Worked problems in binder design: a minibinder against a bacterial phosphatase

The target is a tyrosine-protein phosphatase from Lactobacillaceae.

Target sequence: MIDVHSHLLPNIDDGSSSLEASIQLARVAVMEGITHSLVTPHHMDGQYINHAADVINLTAVFQTELDRLAIPLTVFPAQEVRLTSELLTALDAGDILTTDTQGRFLLVELPANEVPLYTSEILFQLQQRGITPVIVHPERNHRLMQETRLLYDLVSQGAYTQVTASSYVGVFGKAVMAFSEDIIRHGLAQIIASDAHRLPGRQYNMAKAFEKLVATYGTGLATEFNENAKALINGTSVSRQQIVPIKKKRLFSAY

Starting binder sequence: MEFRKDLLMKLLKAGNPEALEEYEKGGEEGLRRYLREFFREHNVKNEEIYFEAFKRIIERRRRR

Predicted complex (target, then binder):
């Protein structure tokens, strides 16, 4: 499996707190069947600033340590960038790191409780620069959960999405799990990734999530999601399913 | 199949002796010329962000 969203770098965000913790996370990733992983620290989220060149350097140092310990995990630098009004300025200043060496895909995080009014405009401007936005963990955004049509609109405008493995297997509760399931069922996600931070509580669950995909949809969709993760790292074409709006069966039913 | 990014990360990790030599000969300009060939060979398009990372690694090693 290929994991495109993790917080493995030590002591630079709310993920790993030490090199020893980072090594333990890497060993768990290998046991989950992960061979390649992006490291995607928070950037410009109001708490953390992790400059692109620093992330590249720290990832290279971390890979050296993994190789010294004979841990068979390959890591690549990226960022989880908060969607702010300053994103395009930071991009033009050369401080925004795509998932790939082609400048094609960017992991973008929405605030937990809102979809800012400038969201569609910033996503459009990224695409004008040849960058496809990948909205991470849309199932954990409370506004999208209340108004699922807004997620459909963002995806129809060219955004991709990444669902968190732990969301899909119920770690964040039944409401988040149900929304994750609907996002996948309606073609609104292209990737599952761990968003791993710390053991316990923010662990990988990638193997369990992919088992659930296979049990629900067969091996075809699980293979497609893993090939999409590979395409994201390589800056190649990501497969998109036909998208369908989520329909709520009852007017007052929530996730 | 190998990820193109994996080869770039191996060069950053190992310290590229050719890159160091070009930096010693021509400074930042020499390093830019060397890395343009490397970036073309490995189909790296977003070159400037990686150039800054290489420069930081090389400059750190020269201080020793």
């Amino acid at each position: 499996m290929i994991d495109v969203h993790s917080h493995l770098l030590p002591n630079i965000d709310d993920g790993s707190s030490s090199l020893e913790a980072s090594i333990q996370l890497a060993r768990v990733a290998v046991m989950e069947g992960i061979t390649h992983s992006l490291v995607t620290p928070h950037h410009m989220d109001g708490q953390y600033i992790n400059h692109a060149a620093d992330v590249i350097n720290l990832t290279a140092v971390f890979q050296t340590e993994l190789d010294r310990l004979a841990i068979p995990l390959t890591v690549f630098p990226a960022q989880e960038v908060r969607l702010t009004s300053e994103l395009l300025t930071a991009l033009d200043a050369g401080d925004i790191l795509t998932t790939d060496t082609q400048g094609r895909f960017l992991l973008v995080e929405l605030p937990a409780n809102e979809v800012p009014l400038y969201t569609s405009e910033i996503l459009f401007q990224l695409q004008q620069r040849g960058i496809t936005p990948v909205i991470v963990h849309p199932e954990r955004n409370h506004r999208l959960m209340q108004e699922t049509r807004l997620l459909y609109d963002l995806v129809s405008q060219g955004a991709y999405t990444q669902v968190t493995a732990s969301s899909y297997v119920g770690v964040f509760g039944k409401a988040v799990m149900a929304f994750s399931e609907d996002i996948i069922r309606h073609g609104l996600a292209q990737i599952i990734a761990s968003d791993a931070h710390r053991l316990p509580g923010r662990q990988y669950n990638m193997a369990k999530a992919f088992e659930k995909l296979v049990a629900t949809y067969g091996t075809g969709l699980a293979t497609e999601f893993n090939e999409n993760a590979k395409a994201l790292i390589n800056g190649t074409s990501v497969s998109r399913q036909q998208i369908v709006p989520i329909k709520k069966k009852r007017l007052f039913s929530a996730y | 199949m190998e990820f193109r990014k994996d080869l770039l990360m191996k060069l950053l990790k190992a310290g590229n002796p050719e890159a160091l030599e070009e930096y010693e000969k021509g400074g930042e300009e020499g390093l830019r010329r060397y890395l343009r060939e490397f970036f073309r060979e490995h189909n790296v398009k977003n070159e400037e962000i990686y150039f800054e990372a290489f420069k930081r690694i090389i400059e750190r090693r020269r201080r020793r």

Every structure and every binding outcome described here is a computer prediction; none has been measured in an assay.

Problem 1. The baseline is the starting design. Binder residue N46 sits in the loop before helix 4. Which direction is binding predicted to move with N46V?

Solution. Sharply downward, so the baseline stays. In the baseline, the N46 side chain hydrogen-bonds to target T98 and to the backbone of target D100, while its own backbone pairs with that of T101. With V46 the model finds no placement of the binder that it trusts, so there are no new contacts to compare. A likely reason is that valine's side chain cannot hydrogen-bond, leaving this polar stretch of the target unanswered.

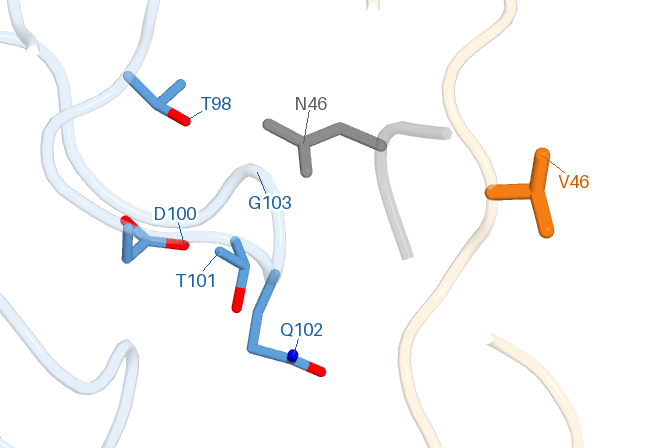
N46V, with the old side chain in gray, the new one in orange and target residues including T98, D100 and T101 in blue. The close-ups each come from a single predicted structure, whose polar contacts are dashed; the discussion ignores those that don't recur across predictions.

Problem 2. The baseline is still the starting design. Two mutations in the same binder loop arrive together: N43G and K45W. I was wondering whether you might tell me if this pair is predicted to make the binder a weaker binder of the target.

Solution. Yes, a weaker binder, by a plain margin; the baseline stays. K45 pairs backbone to backbone with target T101 and lies along Q102. W45 keeps both contacts and adds G103 and I131, so position 45 itself loses nothing visible. The losses are elsewhere: the backbone of residue 43 no longer hydrogen-bonds to Q102, N46 loses its hydrogen bond to T98, and M1 comes away from K230. The bulky tryptophan may disturb the loop's fit, but the two mutations are not separated here.

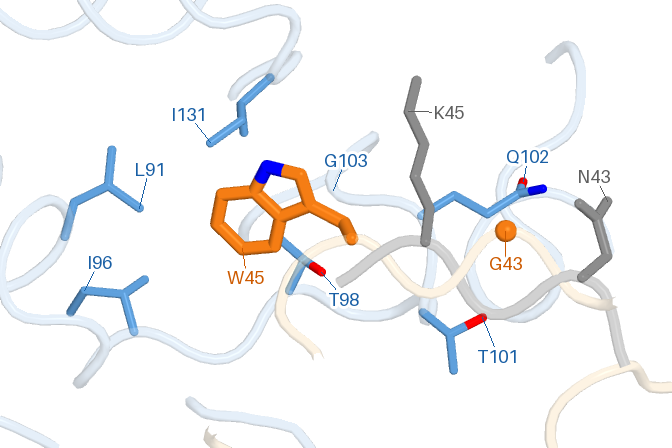
K45W and N43G, with target residues including T101, Q102, G103 and I131.

Problem 3. The baseline is again the starting design. Two lysines on binder helix 1 change: K5F and K13R. Is this variant predicted to strengthen or weaken binding to the target?

Solution. Predicted to strengthen it, plainly, so K5F and K13R are both carried forward. K5 makes only slight contact with target F76. F5 lies against F76, P77, T99, D100, T101 and I233. K13 has no lasting partner, whereas R13 rests on A60 and Q63, hydrogen-bonds to T64 and forms a salt bridge with D67. An aromatic ring plausibly suits the greasy surface of F76, P77 and I233, and arginine's positive charge suits D67. How much each mutation contributes is unknown.

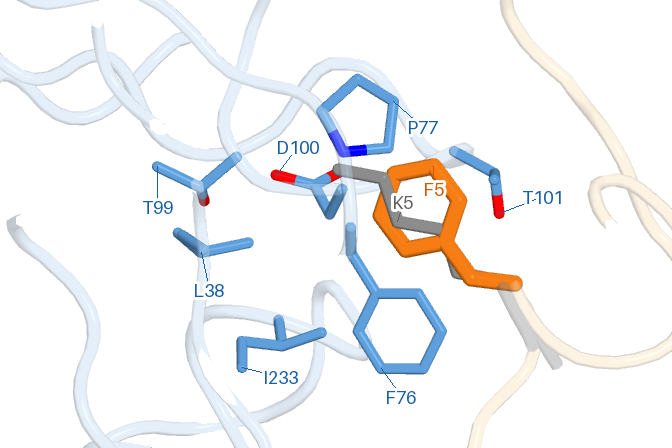
K5F, with target residues including F76, P77, T101 and I233.

Problem 4. The baseline now carries F5 and R13. Both positions change again: F5W and R13K. Which direction is binding predicted to move?

Solution. Downward, plainly; F5 and R13 stay. W5 keeps F76, P77 and T101 and gains a side-chain hydrogen bond to the backbone of T99, but it gives up D100 and I233. K13 keeps the salt bridge with D67 and the contact with Q63, yet loses A60 and the hydrogen bond to T64. Perhaps the larger tryptophan fits this patch less fully than phenylalanine, and lysine, with a smaller polar head than arginine, reaches fewer partners. The pair cannot be divided further.

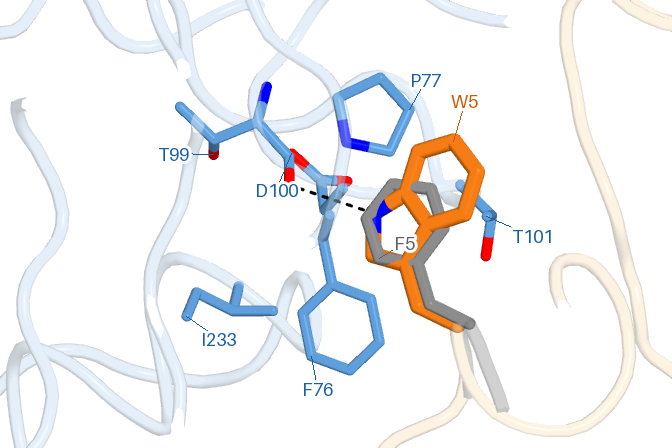
F5W, with target residues including F76, P77, T99 and I233.

Problem 5. The baseline is unchanged. One mutation is near the binder's N-terminus, E2D, and the other is on helix 4, I49M. I was wondering whether you might tell me if they are predicted to make this a weaker binder.

Solution. Yes, plainly weaker, and the baseline stays. E2 forms a salt bridge with target K230, and its backbone hydrogen-bonds to N234. D2 keeps only the backbone bond. Aspartate has the same charge but a shorter side chain, which may be why K230 is lost. At position 49, isoleucine lightly touches A52, I56, G94, I96 and L97, while methionine settles against I96 and L97 alone. Either change could be responsible.

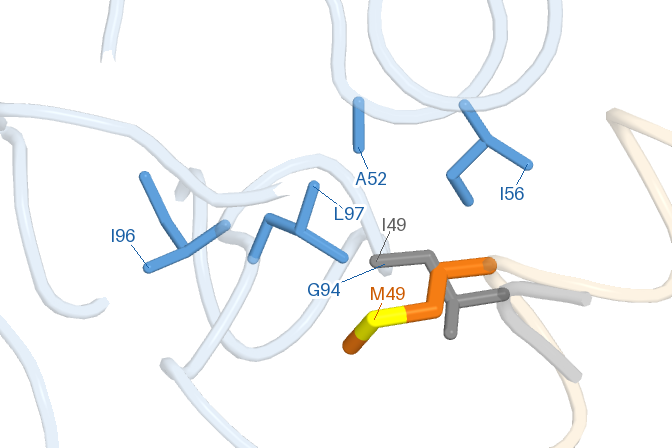
I49M, with target residues A52, I56, G94, I96 and L97.

Problem 6. The baseline is unchanged, and loop position 46 comes up again, this time with N46Q. Is the variant predicted to strengthen or weaken binding?

Solution. Predicted to strengthen it, plainly, so Q46 is carried forward. In this baseline, the N46 side chain hydrogen-bonds to the backbone of D100, and its backbone pairs with T101. Q46 gives up both. Its side chain instead hydrogen-bonds to the backbones of I96 and T98 and to the side chain of T98. Glutamine has the same amide group on a longer arm, which probably lets it reach these new partners. The gain comes despite R4 losing a hydrogen bond to Q102 and Y50 moving off T101.

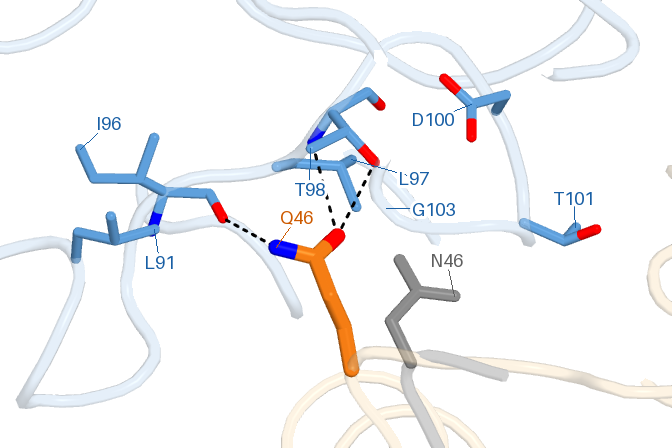
N46Q, with target residues including I96, T98, D100 and T101.

Problem 7. The baseline now includes Q46. Two binder loop residues change: R4I and N43G. Which direction is binding predicted to move?

Solution. Downward, plainly; the baseline stays. R4 lies against target Q102 and N234, and both its side chain and its backbone hydrogen-bond to N234. I4 only brushes Q102, N234 and T101. G43 keeps the backbone hydrogen bond to Q102 but loses the one made by asparagine's side chain. Isoleucine cannot replace arginine's polar contacts, a plausible cost beside Q102 and N234, though N43G may share the blame.

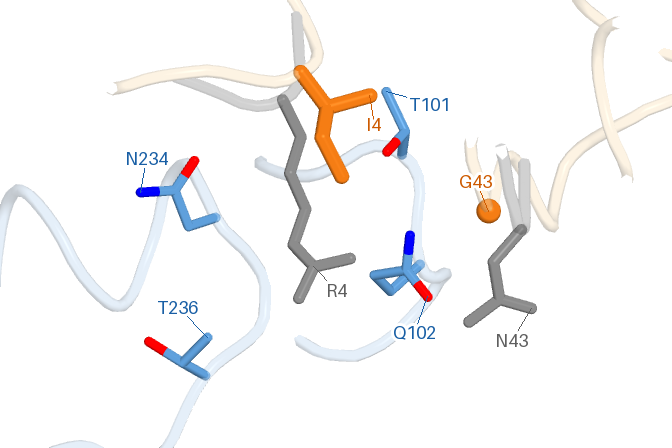
R4I and N43G, with target residues including Q102 and N234.

Problem 8. The baseline is unchanged. The mutations are Q46M in the loop and I49V on helix 4. I was wondering whether you might tell me if this variant is predicted to be a weaker binder of the target.

Solution. Yes, plainly weaker, and the baseline stays. Q46 makes side-chain hydrogen bonds to I96 and T98. M46 makes none, although it rests on T98, T101 and G103 and regains backbone pairing with T101. V49 keeps A52 and G94 but loses L97, in line with its smaller size. Losing the amide is a likely cost at position 46, but the two mutations are not tested apart.

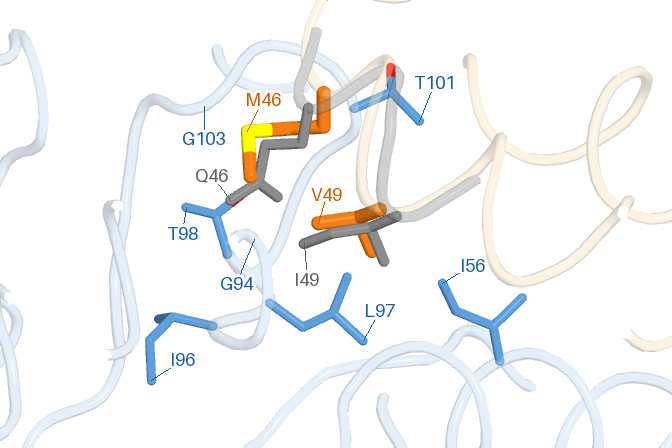
Q46M and I49V, with target residues including G94, I96, L97 and T98.

Problem 9. The baseline is unchanged. On binder helix 1, L8 becomes histidine: L8H. Is this predicted to strengthen or weaken binding?

Solution. Predicted to weaken it greatly; L8 stays. L8 itself has only slight contact with target T101, and H8 gains contact with P77. The visible damage is at the neighboring F5, which loses P77, T99 and D100. A polar ring in place of a greasy side chain may unsettle this part of the helix, but the contacts alone hardly account for so large a drop.

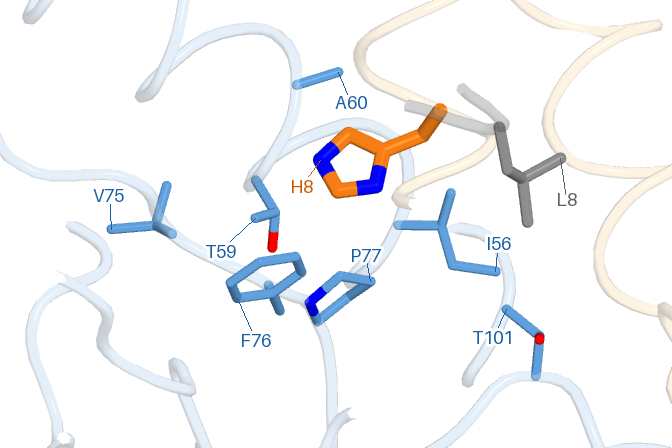
L8H, with target residues including F76, P77 and T101.

Problem 10. The baseline is unchanged. Two residues on binder helix 4 are replaced: E52I and I57A. Which direction is binding predicted to move?

Solution. Upward, plainly, so I52 and A57 are carried forward. Both E52 and I52 lie against target A53. I57 rests on target N57, while A57 makes only slight contact there. M9 gains contact with I56, and R13 loses its hydrogen bond to T64. The contacts do not clearly explain the gain. One possibility is that shedding glutamate's negative charge helps, since target D54 is also negative and lies next to A53 in sequence. Neither mutation can be credited alone.

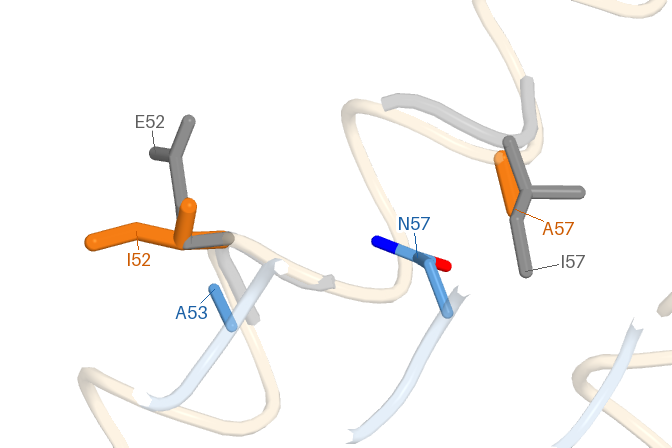
E52I and I57A, with target residues A53 and N57.

Problem 11. The baseline now includes I52 and A57. Binder residue R4 becomes proline: R4P. I was wondering whether you might tell me if this is predicted to weaken the binder.

Solution. Not weaker, just about equivalent, so the baseline stays. R4 lies against Q102, and its backbone hydrogen-bonds to N234. P4 loses both contacts but rests on N234 instead. That exchange may roughly balance, which suggests that arginine is not essential here.

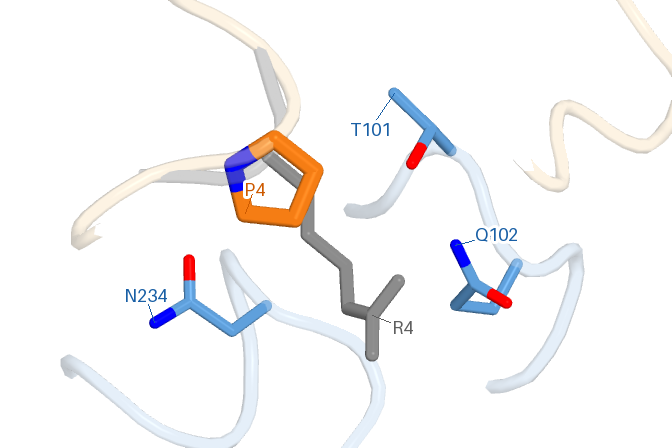
R4P, with target residues T101, Q102 and N234.

Problem 12. The baseline is unchanged, and N43G is now tried alone. Is it predicted to strengthen or weaken binding?

Solution. Neither; predicted binding stays about the same, and the baseline is kept. N43 hydrogen-bonds to target Q102 through both backbone and side chain. G43 has no side chain to offer but keeps the backbone bond. The side-chain bond therefore seems to add little.

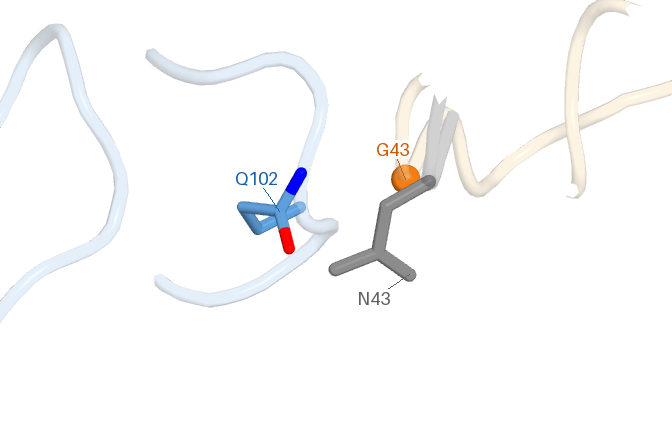
N43G, with target residue Q102.

Problem 13. The baseline is unchanged. Near the end of binder helix 4, the mutation is R60K. Which direction is binding predicted to move?

Solution. Nowhere clear; it stays about flat, and R60 is kept. R60 hydrogen-bonds to target N57. K60 loses that bond and only grazes V61, though I49 gains contact with target A53. The positive charge is retained, and the lost hydrogen bond appears to matter little.

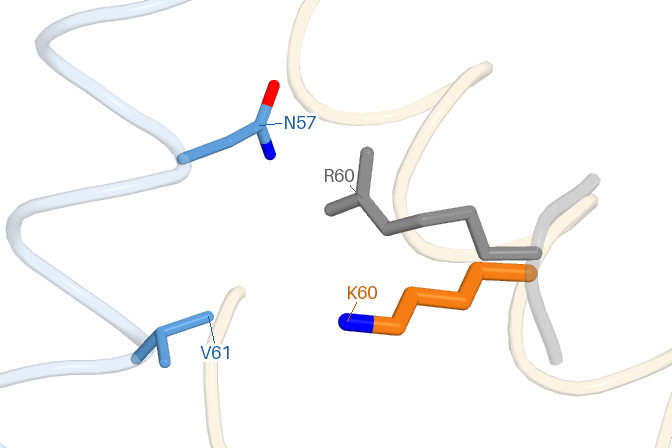
R60K, with target residues N57 and V61.

Problem 14. The baseline is unchanged. The mutations are V44T in the binder loop and A53R on binder helix 4. I was wondering whether you might tell me if the pair is predicted to make a weaker binder.

Solution. Yes, a far weaker one; the baseline stays. V44 has slight contact with T101, and T44 has none that lasts. Binder A53 lies against target I56, and its backbone hydrogen-bonds to N57. R53 still meets both residues, now bonding to N57 through its side chain. Meanwhile K45 loses its backbone pairing with T101 and its contact with Q102. A large charged side chain in place of a small one may shift the binder, but V44T is not ruled out as a cause.

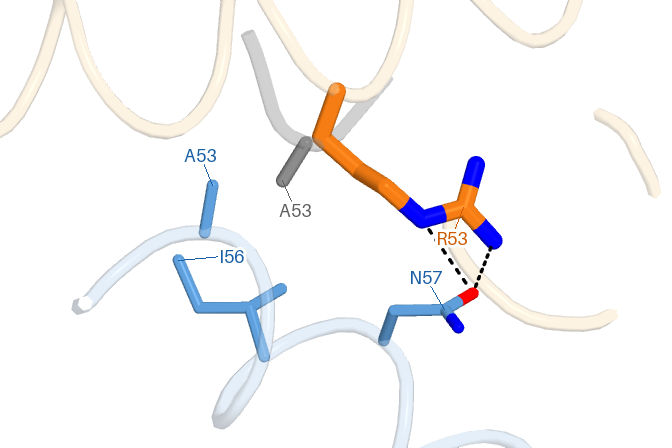
A53R on the binder, with target residues A53, I56 and N57.

Problem 15. The baseline is unchanged. The mutations are L8I on binder helix 1 and I52R on helix 4. Is this variant predicted to strengthen or weaken binding?

Solution. Neither; predicted binding stays about the same, and the baseline is kept. I8 makes the same slight contact with T101 as L8, as might be expected of two greasy side chains of equal size. I52 lies against target A53, whereas R52 hydrogen-bonds to the backbone of G94. One kind of contact seems to stand in for the other, unless the two mutations offset each other.

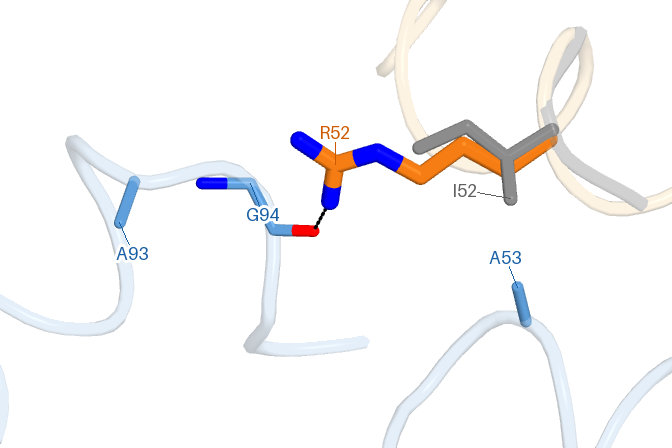
I52R, with target residues A53, A93 and G94.

The overall best is the baseline left standing: the starting design with K5F, K13R, N46Q, E52I and I57A. It is predicted to bind far better than the start.

Final binder sequence: MEFRFDLLMKLLRAGNPEALEEYEKGGEEGLRRYLREFFREHNVKQEEIYFIAFKRAIERRRRR

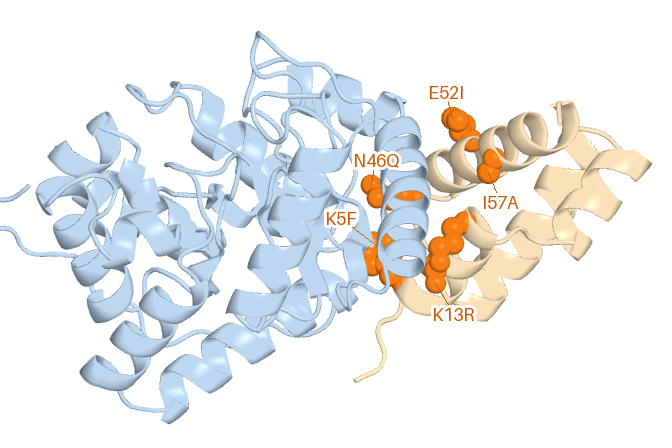
The whole final complex, with the target in pale blue, the binder in pale orange and the side chains that differ from the start as orange spheres.

What does this target want from a binder? The predictions favor a phenylalanine at position 5, set against F76, P77 and I233, and an arginine at 13 facing D67; tryptophan and lysine, tried together, do worse. Position 46 wants a side chain that can hydrogen-bond to the loop around T98. Glutamine is best, asparagine is weaker, and valine is far worse; methionine also falls short, though in a paired change. Position 49 appears to prefer isoleucine beside G94 and L97, since methionine and valine both appear in weaker pairs.

Position 8 should stay greasy: histidine is very costly, while isoleucine seems tolerated. A small residue at 53 looks safer than arginine, though that test also changed V44. E2 is worth keeping for its salt bridge with K230, with similar doubt. Position 52 accepts isoleucine or arginine, and the gain over glutamate came alongside I57A. Positions 4, 43 and 60 are more forgiving, accepting proline, glycine and lysine respectively. Above all, the predictions advise against giving up polar contacts with the target's 96 to 102 loop for greasy bulk.